# A nanobody against a Capnocytophaga helix-turn-helix protein

The starting design is a 118-residue nanobody modelled against a DNA-binding helix-turn-helix protein from Capnocytophaga. All structures and gains or losses in binding are computational predictions, untested by experiment.

Target: MNNNEILERIKKIRNLRGVKQEYIALQMGMSQSTYSKIENGNQKLTFEVIEKIADVLNIPINHLTQKGIQIIL

Starting design: QVQLQESGGGLVQAGGSLRLSCAASGYTYSLSNYGWYRQAPGKEREFVAAILSSGSTNYADSVKGRFTISRDNAKNTVYLQMNSLKPEDTAVYYCAAVDSGGRREIYWGQGTQVTVSS

A model of the two together, with the target as the first chain:
Amino acid sequence: MNNNEILERIKKIRNLRGVKQEYIALQMGMSQSTYSKIENGNQKLTFEVIEKIADVLNIPINHLTQKGIQIIL
Amino acid sequence: QVQLQESGGGLVQAGGSLRLSCAASGYTYSLSNYGWYRQAPGKEREFVAAILSSGSTNYADSVKGRFTISRDNAKNTVYLQMNSLKPEDTAVYYCAAVDSGGRREIYWGQGTQVTVSS
């Protein structure tokens, strides 16, 4: 999957669970503005960042990265 | 409900030190991570430091080596020791805490003013 597809899944899961960007940002030790740049594709999305986001959202990383998987509520 | 109350702000000369405290009250049993943020007039709120439930810490580059975040779990209190203060550190400092339980909420304090004179 490309990074834009991964970011779209992150946004969907975060929104469906009612999680604010500032929550994820604190769990990752960054400002909300920095997290927003990552989520909107304005900063590089590394595998380490994807792993941390999956951990914060408490989902398996393949829910973000695997083609054809259904998003879990 | 969780409430956060900061204290320890004030006026200090450049090169000086201050220690901020943030006491958490209410439903604190599910709080996991704490952070300090700051906001100067006309600027966005920026990250300063975080301390995870594991004890791991993270700092903004601008404060590394000068600021130390710590926590006292028995008192539900987080601290920010600020040394070698600079006029650029002048801001309202906010404590934040996140809940790792089912709600995944972030809680904010009301802020404490830190003013560093040259």

Residues are numbered sequentially along each chain, not by an antibody scheme. The nanobody lies across the target helix bearing Glu22, Tyr23, Leu26 and Gln27. From CDR3, Val98, Arg104 and Ile106 pack on this helix, and the Asp99 backbone hydrogen-bonds to the target's Tyr23. Asn33 of CDR1 bonds to the target's Gln27. Framework residues Tyr37, Phe47 and Trp108 also take part, and Asn58 of CDR2 reaches the target loop after the helix.

## The patch around the target's Arg17 and Tyr23

The first design combines Y29S and R104G. The binder's Tyr29, in CDR1, has no steady contact, while Arg104 lies against the target's Val19 and Tyr23, near the like charge of Arg17. The pair underperforms the start in silico, and no reliable pose emerges. Losing the packing at 104 may be responsible, but the substitutions are not tested separately.

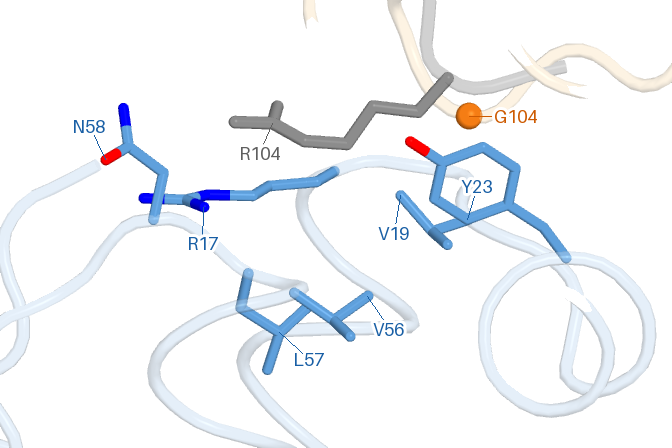
R104G, with the old side chain in gray, the new residue in orange and target residues, including Arg17, Val19 and Tyr23, in blue. These views use one predicted model apiece and draw its polar contacts as dashes; the text counts only contacts that most of the models share.

R104Y replaces the same arginine with an aromatic ring. The modelled interface improves, and this becomes the running best. Tyr104 packs on the target's Arg17, Val19 and Tyr23 and hydrogen-bonds to Arg17 and the Leu57 backbone, while CDR1 gains bonds to the target's Gln27. The ring probably helps by covering the patch without electrostatic repulsion.

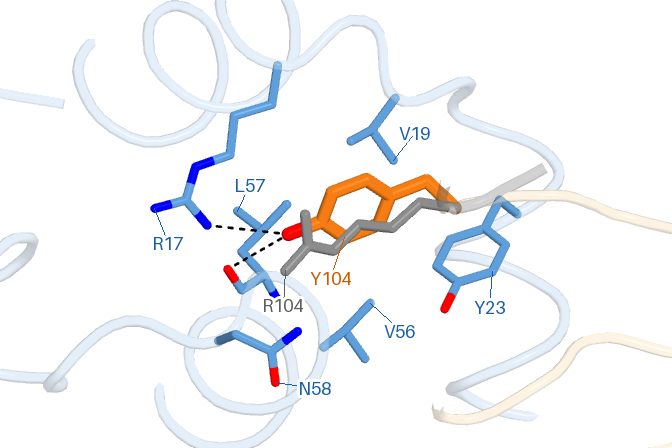
R104Y beside the target's Arg17, Val19, Tyr23 and Leu57.

Next come N58S and Y104F together. The binder's Asn58 bonds to the backbone of the target's Gly29, and Tyr104 makes the contacts just described. This design scores above the running best, so both substitutions are carried forward. Ser58 keeps the backbone bond, and Phe104 trades hydrogen bonding for packing on the target's Arg17, Val19, Tyr23 and Leu57. The hydroxyl appears dispensable, although neither change can be credited alone.

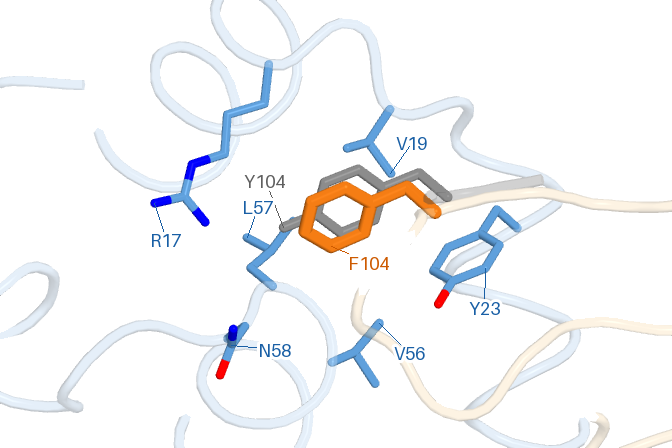
Y104F among the target's Arg17, Val19, Tyr23 and Leu57.

## The CDR3 tip and the CDR2 face

G101A adds a methyl group to a CDR3 glycine that only grazes the target's Tyr23. It is predicted to be tolerated, without benefit, and the running best stands. Ala101 finds no lasting contact.

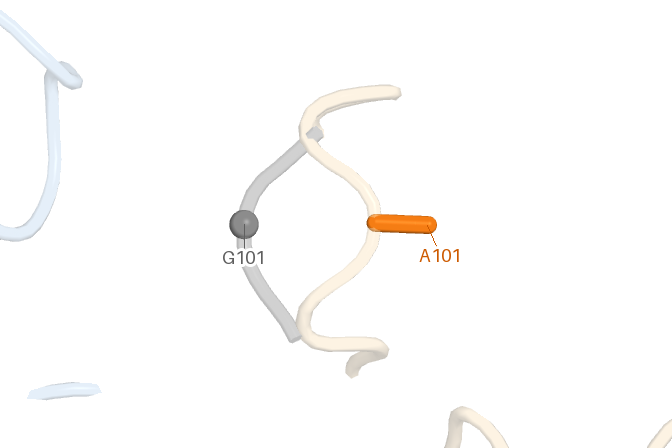
G101A, with the old binder laid onto the new pose and no target residue near enough to draw.

In CDR2, L52G removes a side chain that rests on the target's Gly29. The substitution is expected to hurt. Gly52 makes no steady contact, and although the binder's Phe47 picks up Gly29, Asn33 loses a bond to the target's Gln27. Leucine probably serves as a cover for backbone that the target's glycine leaves exposed.

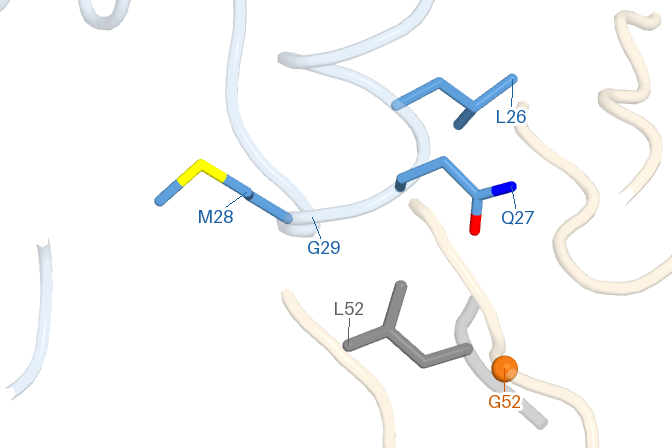
L52G beside the target's Leu26, Gln27, Met28 and Gly29.

G101Q puts a longer, polar side chain on the glycine that skims the target's Tyr23. The design scores level with the running best and is set aside. Like alanine, glutamine fails to engage the target, suggesting that this position lies outside the working interface.

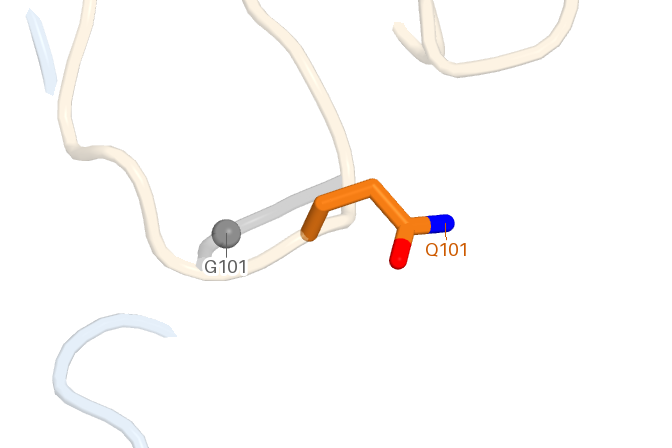
G101Q, with the old binder laid onto the new pose and no target residue within drawing range.

## The floor beneath the target's Leu26

A50M enlarges a CDR2 residue in light contact with the target's Leu26 and Gly29. The modelled interface deteriorates sharply. Met50 packs on the target's Leu26, Gly29 and Met30, but the binder's Phe47 loses Met30. Methionine probably crowds a close-fitting spot, so its added contacts are no gain.

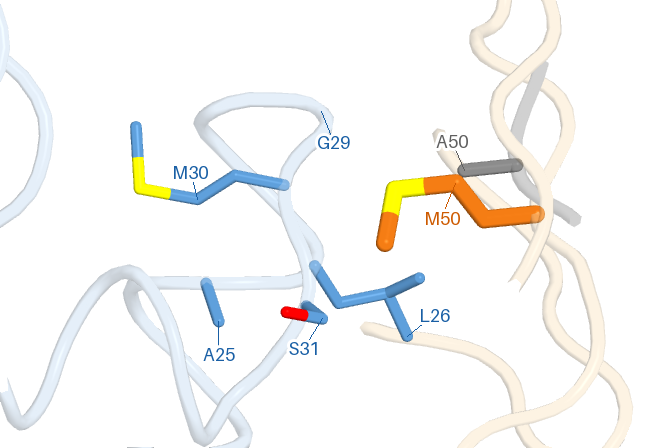
A50M against the target's Leu26, Gly29 and Met30.

G35F introduces a ring at the end of CDR1, where glycine scarcely reaches the target's Leu26. This design scores below the running best. Phe35 packs on the target's Leu26 and Gln27, but the pose shifts. The binder's Tyr37 and Phe47 gain contacts, while Ser32 and Asn33 lose bonds to the target's Gln27 and Arg45 loses its salt bridge to the target's Glu22. The glycine seems to leave room for the helix to settle.

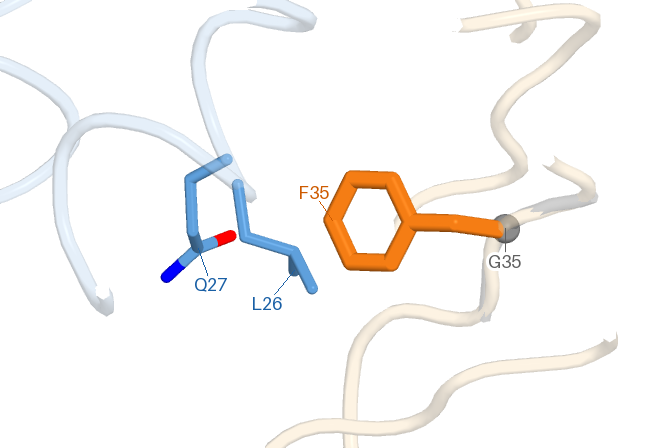
G35F near the target's Leu26 and Gln27, with the old binder laid onto the new pose.

## Along the target helix

G101F and F104S are made together. The binder's Gly101 is marginal to the target's Tyr23, whereas Phe104 covers Arg17, Val19, Tyr23 and Leu57. The combination is predicted to be severely damaging, and the model cannot place the nanobody with confidence. Since position 101 accepts other side chains, losing the ring at 104 is the likelier cause, though phenylalanine at 101 may contribute.

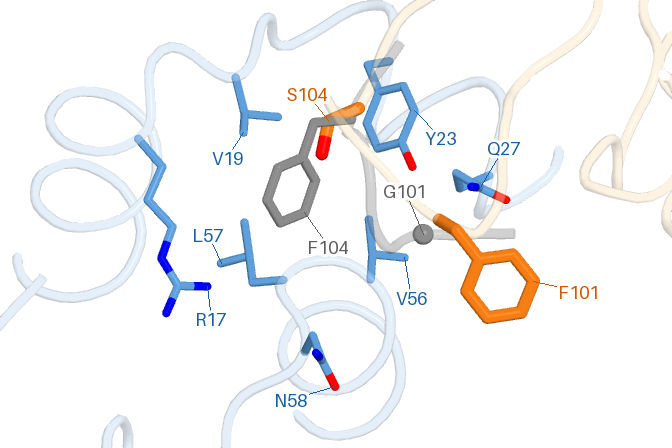
F104S and G101F, with target residues including Arg17, Val19, Tyr23, Gln27 and Leu57.

I106D puts a carboxylate in place of a CDR3 isoleucine that packs on the target's Glu22. It underperforms badly in silico, with no dependable pose. Aspartate plausibly both forfeits the packing and repels the glutamate.

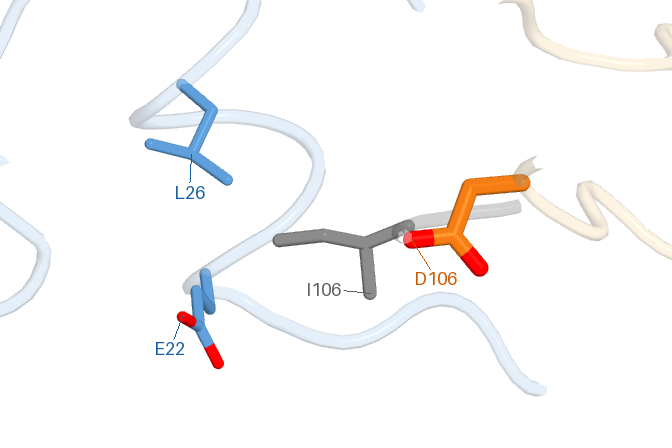
I106D next to the target's Glu22 and Leu26.

N33V and G35N both alter CDR1. Asn33 bonds to the target's Gln27 and to the backbone of Leu26 and Gln27, and Gly35 lies just within reach of Leu26. The pair is expected to hurt greatly, and the pose becomes uncertain. Valine cannot supply those side-chain bonds, and asparagine may crowd position 35, but their shares of the loss are unknown.

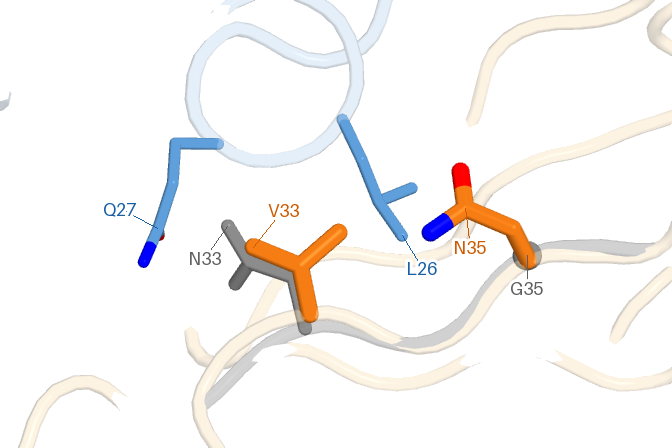
N33V and G35N near the target's Leu26 and Gln27, with the variant laid onto the earlier design's pose.

S100T adds a methyl group to a CDR3 serine that brushes the target's Gln27. The modelled interface is essentially unchanged, and serine stays. Thr100 holds no steady contact, so the methyl apparently has nothing to pack against.

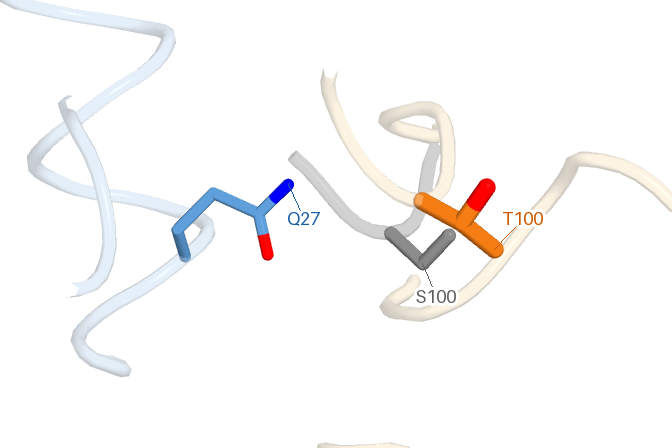
S100T near the target's Gln27.

V98P alters the CDR3 residue seated on the target's Tyr23, Leu26 and Gln27. It outperforms the running best by a wide margin in silico and is carried forward. Pro98 touches the same residues. Elsewhere, the binder's Tyr37 gains the target's Leu26, Ala50 gains Gly29 and Ser100 bonds to Gln27, while Ser32 and Asn33 give up bonds to Gln27. Proline restricts the backbone and may hold CDR3 in a suitable shape, since its own contacts do not explain the gain.

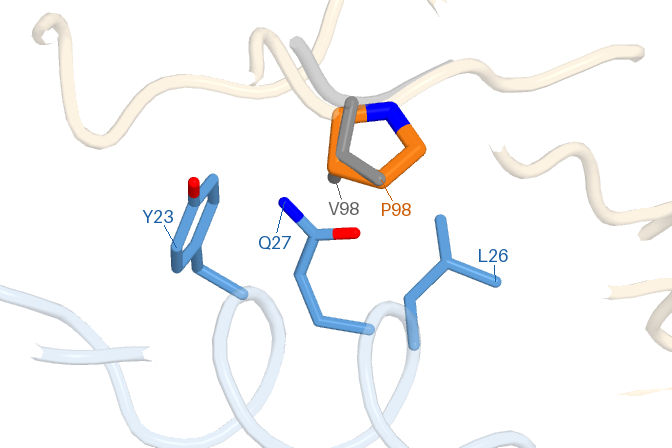
V98P against the target's Tyr23, Leu26 and Gln27.

I106W enlarges the isoleucine, which now packs on the target's Glu22, Tyr23 and Leu26. The design scores far below the running best. Trp106 keeps those partners, but the binder's Ala50, Asp99 and Trp108 lose contacts with the target's Gly29, Gln27 and Glu22, respectively. Taken with the aspartate result, this suggests a site suited to a nonpolar side chain of moderate size.

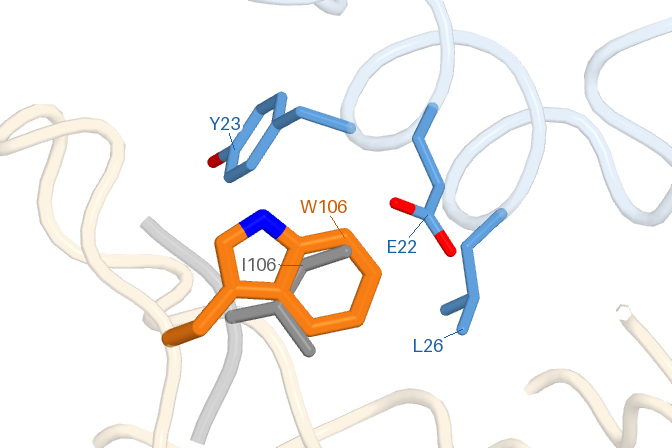
I106W against the target's Glu22, Tyr23 and Leu26.

## The flanks at the target's Gly29 and Leu57

S58T and F104L change opposite flanks. The binder's Ser58 bonds to the backbone of the target's Gly29, and Phe104 now packs on Val19, Tyr23 and Leu57. Together the substitutions are predicted to be damaging. Thr58 keeps its bond and adds packing, whereas Leu104 no longer reaches the target's Leu57, and the binder's Asp99 loses its backbone bond to the target's Gln27. Leucine's shorter reach is a plausible cause, though threonine cannot be excluded.

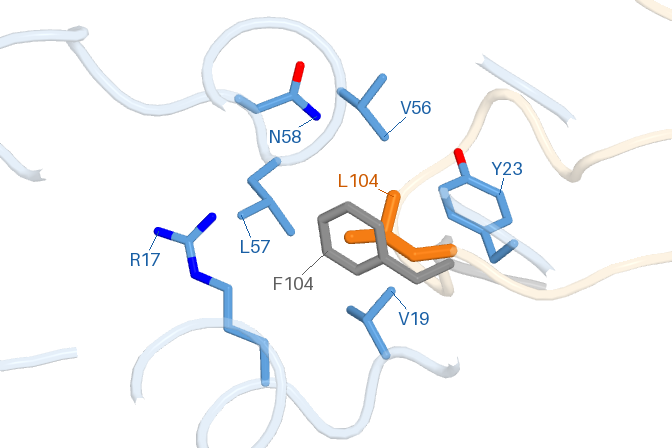
F104L beside the target's Val19, Tyr23 and Leu57.

E105I replaces a CDR3 glutamate at the fringe of the target's Tyr23. It is predicted to be tolerated but no better, and is not kept. Ile105 remains just as peripheral, which probably explains why its different chemistry matters little.

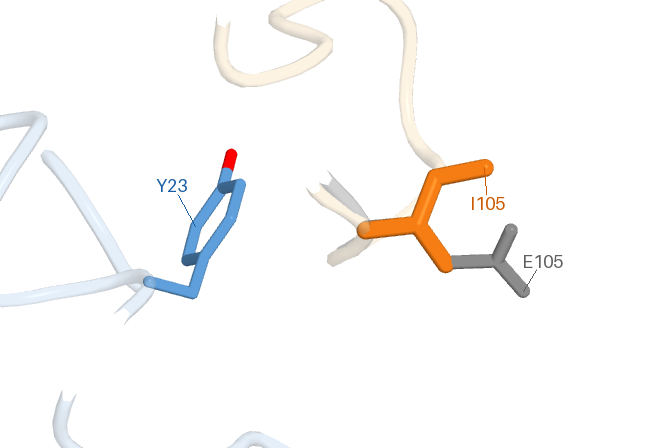
E105I near the target's Tyr23.

F104R restores the original arginine in place of the ring on the target's Val19, Tyr23 and Leu57. The modelled interface deteriorates. Arg104 packs on the target's Val19 and Tyr23 and bonds to the Leu57 backbone, but again sits near Arg17, and the binder's Asp99 loses its bond to the target's Gln27. This isolated change supports a preference for an uncharged ring here.

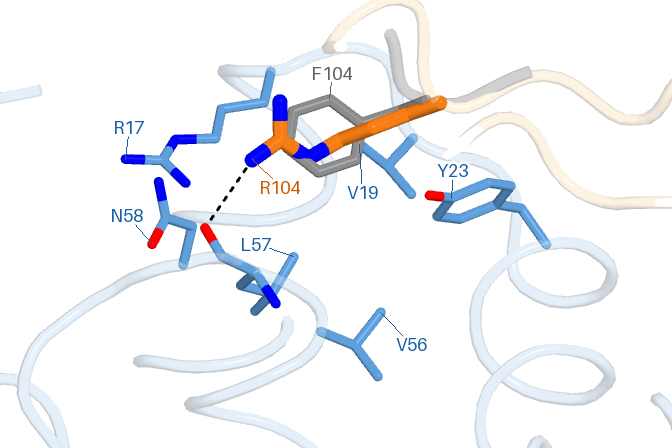
F104R among the target's Arg17, Val19, Tyr23 and Leu57.

## The whole interface

The best design overall carries N58S, V98P and R104F. It scores far above the start, and its interface is modelled with confidence.

Final design: QVQLQESGGGLVQAGGSLRLSCAASGYTYSLSNYGWYRQAPGKEREFVAAILSSGSTSYADSVKGRFTISRDNAKNTVYLQMNSLKPEDTAVYYCAAPDSGGRFEIYWGQGTQVTVSS

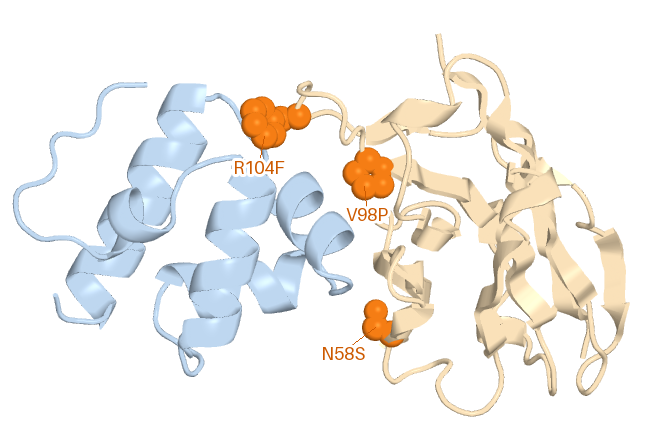
The final complex, with the target in pale blue, the binder in pale orange and side chains that differ from the start as orange spheres.

The predictions favor a close, largely nonpolar fit over the target's Tyr23 and Leu26. On the binder, that means proline at 98, a moderate hydrophobic side chain such as isoleucine at 106, and an uncharged aromatic ring at 104 reaching the target's Val19 and Leu57. Leu52 covers the target's Gly29, while small residues at binder positions 35 and 50 appear to leave the helix room.

Polar contacts surround this core. The binder's Asn33, Ser100 and Asp99 backbone hold the target's Gln27, Ser58 bonds to the target's Gly29 backbone, and Arg45 pairs with the target's Glu22. The modest changes at binder positions 100, 101 and 105 bring no predicted gain. The predictions disfavor positive charge beside the target's Arg17, negative charge beside its Glu22, removing the side chain at binder position 52, and extra bulk at 35, 50 or 106.